# Antibody variants against Treponema chorismate mutase

The target was chorismate mutase from Treponema: MQKRLYSIRGASCAENTAESITDAVREMCSKLFRENSISGDDIVNIIFSMTADLDALNAATALRRADTGTDTSSVPLFTAQEASIKGMLPKVIRVMITAYLPEGTKVKPVYINGAQALRPDFAQS

The starting binder was an antibody Fv: VH: QLQLQESGPGLVKPSETLTLTCTVSGGSISSGNYFWVWIRQPPGKGLEWIGHILYNGITFYNPSLKSRVTVSVDTSKNQFSLKLNSVAATDTALYYCARDNLTGTEYGIDIWGQGTLVTVSS VL: QSALTQPASVSGSPGQSITISCTGTSSDIGGYDIVSWYQQHPGKAPELMIYKVSTRPSGVSDRFSGSKSGNTASLTISGLQAEDEADYYCSSFTISLTEVFGGGTKLTVL

Modelled complex:
């Protein structure tokens, strides 16, 4: 089976507390891994961004603590601060997973907890 | 099937805190696909959105009320609540709780409570 | 955030079509395509008639249609009937995921 690199995106709103950020990251990443059949061994990296109003916990740290059902302990993680752009949605954690998947896979992004507004075409039901 | 019922005092004195609770029956609060919403309507006037909350406590508030409002959720009781501090006569209104359905980016308030009248008077 | 602007009243005769406008800004109507319309009969809670700008919930007559251009949304009711007499409210999410209602429009069926 031939695999190719894909980028799979997600977003979730959160409150600025360690608990809320952890819950958002766990829920979002668990759904992304499950709905795209992502194996931890196939993940190249996971990149998060956080809006400036979310500074209580690093999203990468939240993922390290979370039980998502997928072992990502060896996966490089990185978190960036989202640029402060006028009109951008506040209180958002975004994620991009770069992973190998079977060629022809239709990736399924995850937008939850109010972030559905960011990608209406791909929002989860 | 799913129903929302507001409860709380009908009369509150000026400068006190209004607390209302919405009980959800015939369904569960525990989903990231719904906002649980508070809306009010002063007598003879229009609808004013107060705020909404997700099952896991994430909130958004009307900027004009943000300094006085707290919305909370208790999933174990299948309830969500409104606190409005320092009330005045202008807070007299019919208060609705409601459900906003986010499924598939639909974003529509598809279920409303009956409303409960709160009067702010000495 | 100011209320969205709606006409205070509109009227029409049975069988006619009427349109109710709802004007906001680039921070609400002009932001996301998350615009809803609600019908409220006297003494009753509002009912969702249109969401996502132009989508009807199950059970809402196809006489009701919605649209948006720039910062203005519109509700059109065709084949006007007596039971359409009610107050109508638009709403929009803002780009910050707060929500704002219009001031309401009283529809009278003559």
């Amino acid at each position: 089976m031939q695999k190719r690199l894909y980028s799979i995106r997600g977003a979730s709103c959160a409150e600025n507390t360690a608990e809320s950020i952890t819950d958002a990251v766990r829920e979002m990443c668990s759904k992304l891994f499950r709905e795209n059949s992502i194996s931890g061994d196939d993940i190249v990296n996971i990149i998060f961004s956080m809006t400036a109003d979310l500074d209580a916990l690093n999203a990468a740290t939240a993922l390290r603590r979370a039980d998502t059902g997928t072992d990502t302990s060896s996966v490089p993680l990185f978190t960036a601060q989202e640029a402060s752009i006028k009109g951008m949605l506040p209180k958002v954690i975004r994620v991009m997973i770069t992973a190998y998947l079977p060629e022809g896979t239709k990736v399924k992004p995850v937008y939850i907890n109010g972030a559905q507004a960011l990608r209406p075409d791909f929002a989860q039901s | 099937q799913l129903q929302l019922q507001e409860s709380g005092p009908g009369l509150v004195k000026p400068s006190e805190t209004l607390t209302l609770t919405c009980t959800v029956s015939g369904g569960s609060i525990s989903s990231g696909n719904y906002f649980w919403v508070w809306i009010r309507q002063p007598p003879g006037k229009g609808l004013e959105w107060i705020g909404h909350i997700l099952y896991n406590g994430i909130t958004f508030y009307n900027p004009s009320l943000k300094s006085r409002v707290t919305v909370s959720v208790d999933t174990s009781k299948n309830q969500f609540s409104l606190k409005l501090n320092s009330v005045a006569a202008t807070d007299t209104a019919l208060y609705y709780c409601a459900r906003d359905n986010l499924t598939g980016t639909e974003y529509g308030i598809d279920i409303w409570g009956q409303g409960t009248l709160v009067t702010v008077s000495s | 955030q100011s209320a969205l602007t709606q006409p205070a009243s509109v009227s029409g005769s049975p069988g006619q079509s009427i349109t109710i406008s709802c004007t906001g800004t680039s921070s609400d109507i002009g932001g996301y395509d998350i615009v809803s319309w609600y019908q409220q009969h006297p003494g009753k809670a509002p009912e969702l008639m249109i969401y996502k700008v132009s989508t009807r919930p199950s059970g809402v007559s196809d006489r009701f249609s919605g649209s948006k251009s720039g910062n203005t949304a519109s509700l059109t009711i065709s084949g006007l009937q007596a039971e359409d007499e009610a107050d109508y409210y638009c709403s929009s999410f803002t780009i910050s995921l707060t929500e704002v209602f219009g001031g309401g429009t009283k529809l009278t069926v003559l």

Every structure and binding outcome here was predicted from models of the complex, and none was measured.

1. We begin with H:I58F+H:Y107S, where H: and L: mark the antibody's heavy and light chains, each numbered sequentially, and unprefixed residues belong to the target. The starting design, our first parent, had no reliable pose, so its contacts were unknown. Predicted binding by the variant trailed that of the parent. Adding a ring to CDR-H2 while removing one from CDR-H3 left the pose uncertain.

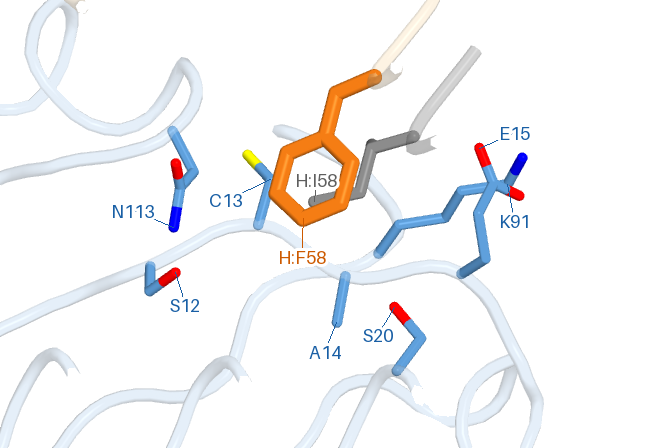
H:I58F near Cys13, Ala14 and Glu15, with the old side chain gray, the new one orange and target residues blue. In every panel, a dashed line is a polar contact in that particular model; the text goes by what most predictions agree on, which may be fewer bonds.

2. H:F60Y+H:Y107R changed two aromatic residues with unknown partners in those same loops. Grafting the pair onto the parent loosened its modelled grip. Neither the added hydroxyl nor the positive charge could be placed with confidence.

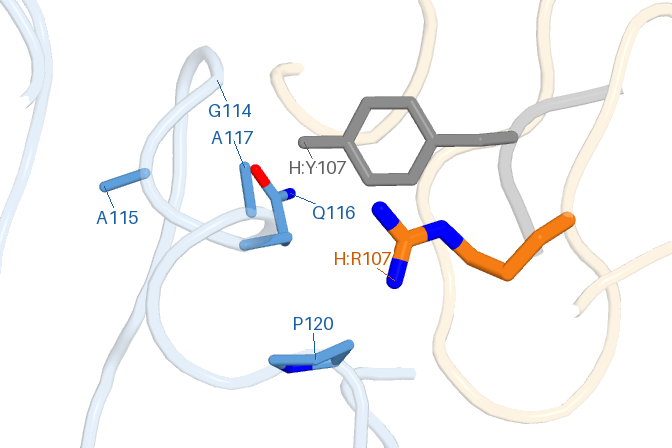
H:Y107R beside Gln116, Ala117 and Pro120.

3. L:I95L+L:L97K altered two aliphatic residues of CDR-L3, again without known contacts. Once these were introduced, the antibody became a weaker predicted binder. Its pose stayed unsettled, offering no structural explanation.

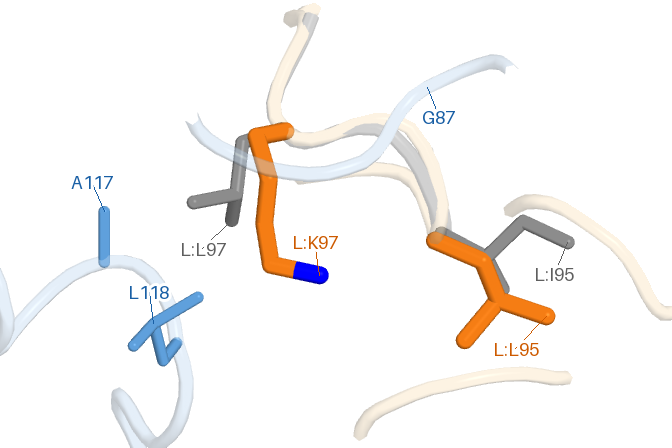
L:I95L+L:L97K near Gly87, Ala117 and Leu118, with the old binder laid onto the new pose.

4. H:L54Y+H:I58L put a phenol ring and a differently branched side chain at two unplaced CDR-H2 positions. The computation gave weaker binding. No dependable complex emerged to show why.

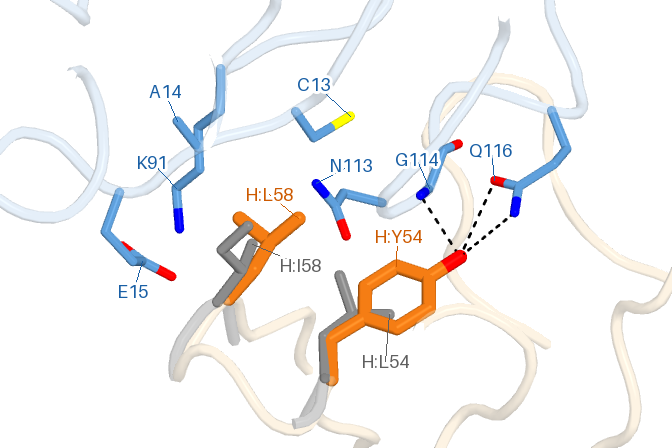
H:L54Y+H:I58L with Cys13, Glu15 and Asn113.

5. H:I58L+H:Y107W repeated the leucine and enlarged the ring of H:Tyr107, whose partners remained unknown. This variant's predicted binding fell behind the parent's. The pose was still unresolved, and neither substitution could be blamed alone.

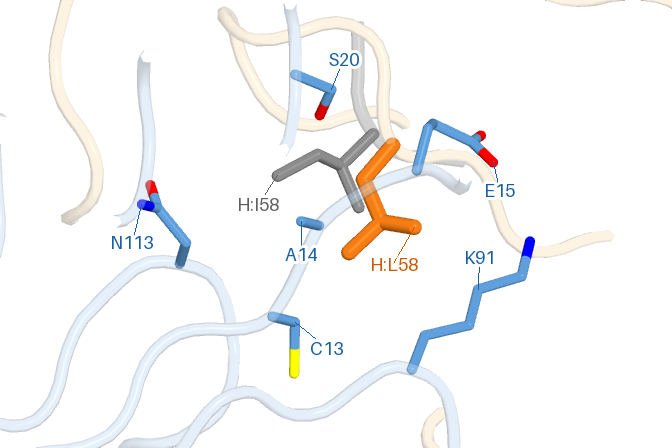
H:I58L beside Cys13, Ala14 and Glu15.

6. H:Y55R+L:L97F removed an aromatic ring from CDR-H2 and added one to CDR-L3, at positions with no established contacts. These substitutions slackened the parent's computed hold on the target. Where the new side chains lay was uncertain.

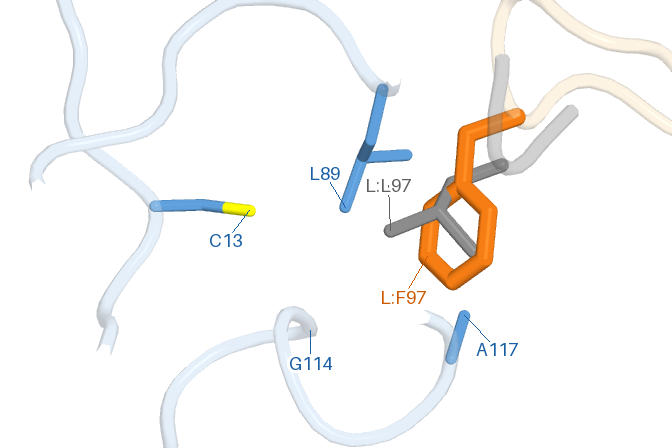
L:L97F near Cys13, Leu89 and Ala117.

7. H:G32R+L:S96D put charges in place of two small, unplaced residues in CDR-H1 and CDR-L3. With them, the antibody became a weaker binder in the prediction. It again lacked a trustworthy pose, and the starting design remained the parent.

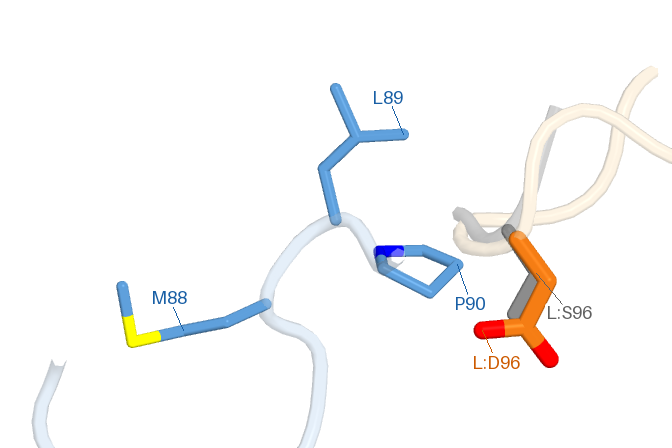
L:S96D alongside Met88, Leu89 and Pro90.

8. H:G32S+H:Y107W returned to H:Gly32 and H:Tyr107, neither with assignable contacts. Computed binding was far tighter, and this variant became the parent. Now we had an interface to read. H:Ser32 hydrogen-bonded to Glu27, rested against Ile112, and made backbone hydrogen bonds with Asn113 and Gln116, while H:Trp107 lay against Gln116 and Pro120. Serine, less flexible than glycine, may have steadied CDR-H1 while the indole supplied a broad packing face. Tryptophan had also appeared in round 5, so the accompanying substitution evidently mattered.

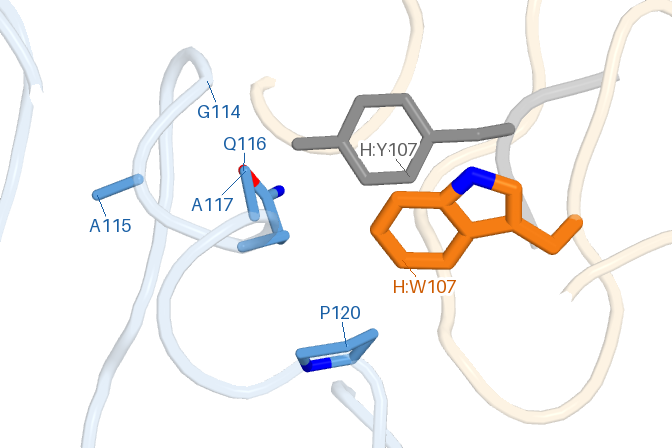
H:Y107W with Gln116, Ala117 and Pro120.

9. H:S32L+L:Y32F replaced that serine, with its links to Glu27, Asn113 and Gln116, and stripped the hydroxyl from a CDR-L1 tyrosine that leaned on Leu89. Predicted binding fell far short of the parent's. The pose became unreliable again. Leucine's branched shape may have fitted poorly, or the tyrosine hydroxyl may have mattered, but the pair could not separate these ideas.

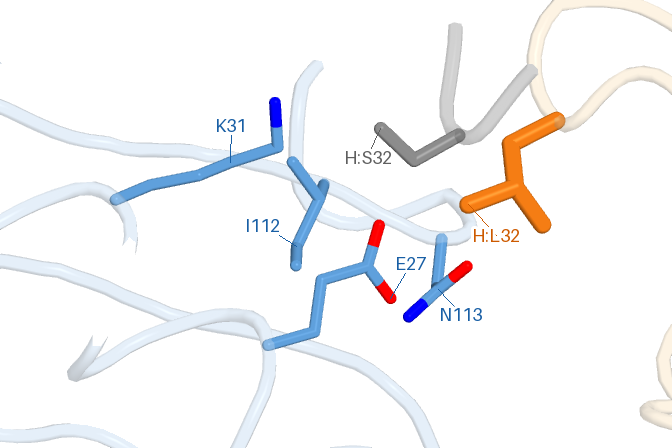
H:S32L near Glu27, Lys31, Ile112 and Asn113.

10. H:W107F+L:S96D changed the tryptophan covering Gln116 and Pro120, and a serine that only grazed Pro90. Grafting them onto the parent loosened its predicted grip. H:Phe107 met Gln116 and Ala117 but not Pro120, while L:Asp96 stayed peripheral. Pro120 also lost its contacts with L:Ile34 and L:Lys52, and H:Thr103 lost its backbone bond with Gln124. Perhaps the larger indole had supported this whole region.

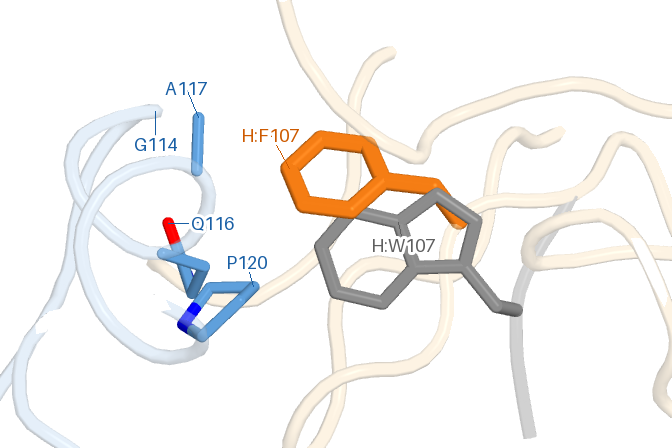
H:W107F beside Gln116, Ala117 and Pro120.

11. Next came H:T59K+L:I34M. In CDR-H2, H:Thr59 bonded to Glu15 and Lys91 through its backbone and to Glu15 through its hydroxyl; in CDR-L1, L:Ile34 touched Ala117 and Pro120. The antibody became neither a noticeably tighter nor a weaker predicted binder, so the parent stayed. H:Lys59 kept only the backbone bonds, and L:Met34 only Pro120. H:Ile58 traded Glu15 for Asn113, and H:Thr105 left Ala123. The surviving backbone bonds may explain the tolerance.

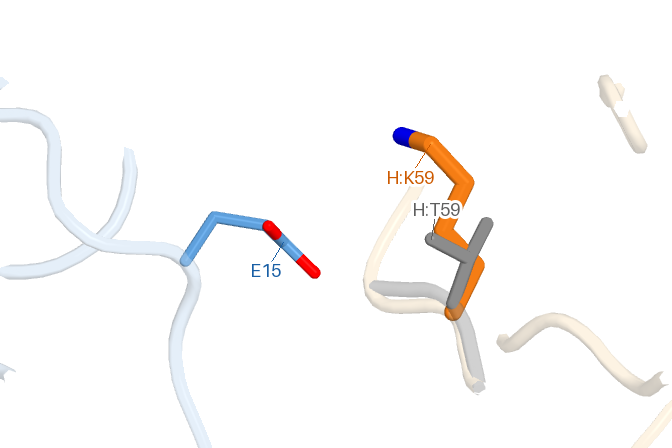
H:T59K next to Glu15.

12. L:I34L+L:F93L replaced the isoleucine against Ala117 and Pro120, and a CDR-L3 phenylalanine that scarcely reached Ala117. The computation gave tighter binding, and both substitutions passed into the parent. Each leucine touched just what its predecessor had, so the contacts did not explain the gain.

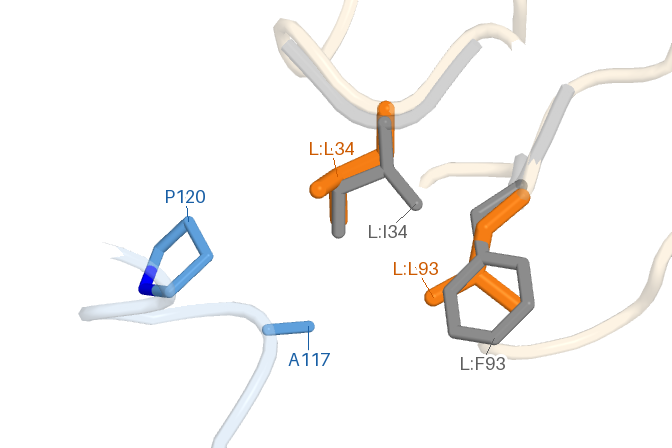
L:I34L+L:F93L with Ala117 and Pro120.

13. H:I58W+L:I95L changed one isoleucine lying along Cys13, Ala14 and Glu15, and another resting on Gly87. Predicted binding trailed the parent's by a wide margin. Yet H:Trp58 kept the old partners, added Ser20, Ala24 and Asn113, and hydrogen-bonded to Ser20, while L:Leu95 retained Gly87. Look instead at the neighbours: H:Thr59 lost its bond to Lys91, and H:Phe60 came away from Cys13 and Lys91. The bulky ring probably won its contacts at the expense of the surrounding loop.

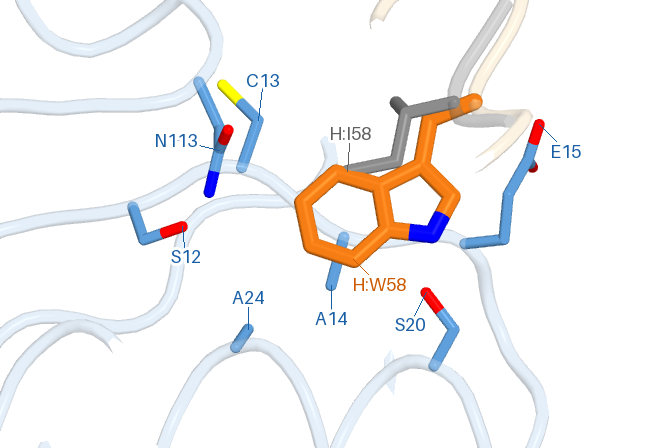
H:I58W among Cys13, Glu15, Ser20, Ala24 and Asn113.

14. H:S32G+H:T103I removed the serine, which in this parent engaged Ile112, Asn113 and Gln116, and the CDR-H3 threonine whose backbone paired with that of Gln124. The two changes weakened the parent's modelled hold. H:Gly32 merely brushed Gln116, and H:Ile103 found no lasting contact. The pose shifted, adding some light-chain packing but separating H:Asn33 from Gln116 and Ser125, and H:Phe35 from Gly114. A more flexible CDR-H1 was a plausible cause, though the isoleucine could have contributed.

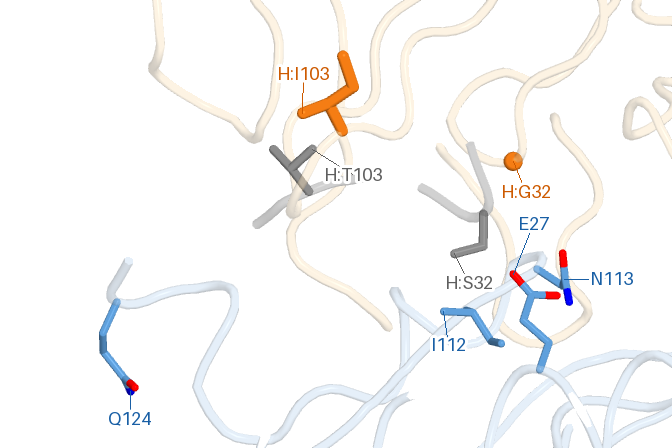
H:S32G+H:T103I near Ile112, Asn113 and Gln124.

15. H:Y55H+H:T105D replaced a tyrosine that both pressed against and hydrogen-bonded to Glu27, and a CDR-H3 threonine touching Ala123. Once they were introduced, the antibody became a far weaker predicted binder. H:His55 only skimmed Glu27 and Asn113, and H:Asp105 had no steady partner. H:Thr103 also lost its bond with Gln124, and L:Lys52 its packing against Pro120. Histidine was probably too short to replace the phenol, and aspartate's charge may have suited alanine's nonpolar surface poorly.

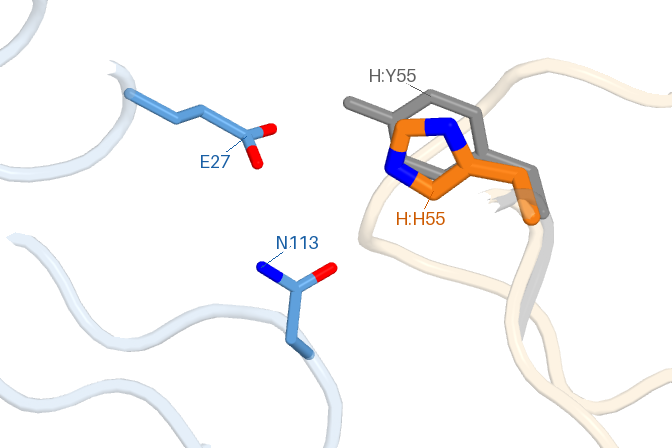
H:Y55H beside Glu27 and Asn113.

16. H:S32F+L:I95E changed the serine at Ile112, Asn113 and Gln116, and the isoleucine on Gly87. Computed binding was tighter, and both substitutions were kept. H:Phe32 preserved the backbone bonds and spread across Lys31, Ile112 and Asn113, while L:Glu95 made only glancing contact from Gly87 to Pro90. Packing appeared between H:Trp107 and Ala117, L:Tyr32 and Gly87, and L:Leu97 and Pro90, although H:Asn33 lost its bond to Ser125. A flat ring may have fitted where leucine had not, but neither substitution was tested alone.

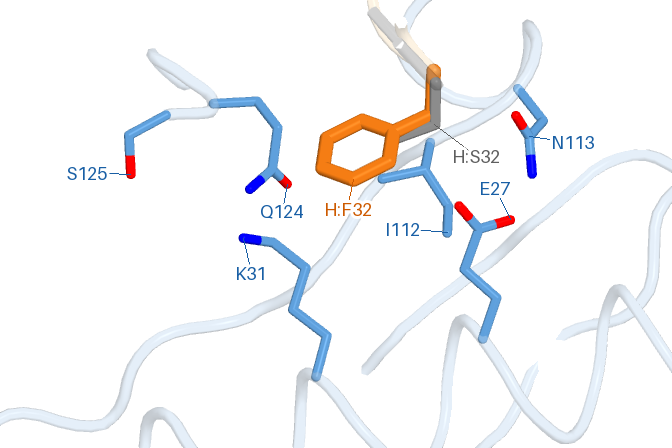
H:S32F with Lys31, Ile112 and Asn113.

The round 16 variant was the best overall, with a confidently modelled interface and far better predicted binding than the start. It carried H:G32F+H:Y107W+L:I34L+L:F93L+L:I95E.

Its sequence was: VH: QLQLQESGPGLVKPSETLTLTCTVSGGSISSFNYFWVWIRQPPGKGLEWIGHILYNGITFYNPSLKSRVTVSVDTSKNQFSLKLNSVAATDTALYYCARDNLTGTEWGIDIWGQGTLVTVSS VL: QSALTQPASVSGSPGQSITISCTGTSSDIGGYDLVSWYQQHPGKAPELMIYKVSTRPSGVSDRFSGSKSGNTASLTISGLQAEDEADYYCSSLTESLTEVFGGGTKLTVL

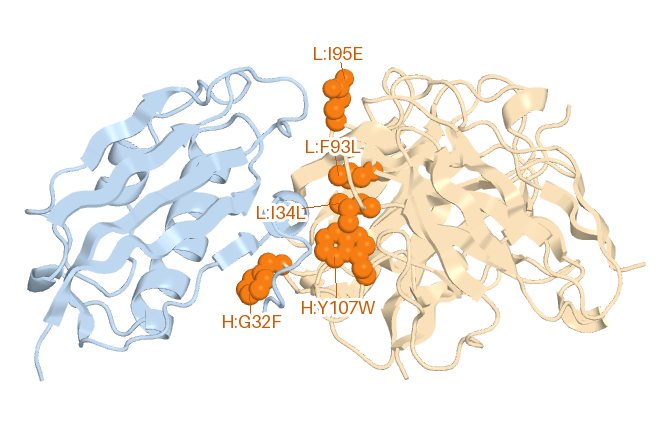
The whole final complex, with the target pale blue, the binder pale orange and side chains that differ from the start as orange spheres.

So what did this target want? Substitutions came in pairs, so single-position preferences remained inferences. In CDR-H1, the predictions favored phenylalanine or serine at H:32, with the backbone bonded to Asn113 and Gln116, and polar H:Asn33 alongside. In CDR-H2, they favored a long hydrogen-bond donor, H:Tyr55, for Glu27, and a modest hydrophobic residue, H:Ile58, along Cys13 to Glu15. That arrangement left the backbone of H:Thr59 and the ring of H:Phe60 engaged with Lys91.

Around Gln116, Ala117 and Pro120, the models preferred the broad ring of H:Trp107 and aliphatic L:Leu34, with L:Lys52 bonding to the proline's backbone. H:Thr103 and H:Thr105 held the target's tail at Gln124 and Ala123. L:Tyr32 and L:Leu97 covered the loop from Gly87 to Pro90, where the tyrosine also hydrogen-bonded to Gly87.

The predictions disfavored variants with glycine, leucine or arginine at H:32, tryptophan at H:58, a smaller ring at H:107, aspartate at H:105, or the loss of H:Tyr55 or L:Tyr32. Above all, they favored added packing that left the main hydrogen-bond anchors in place.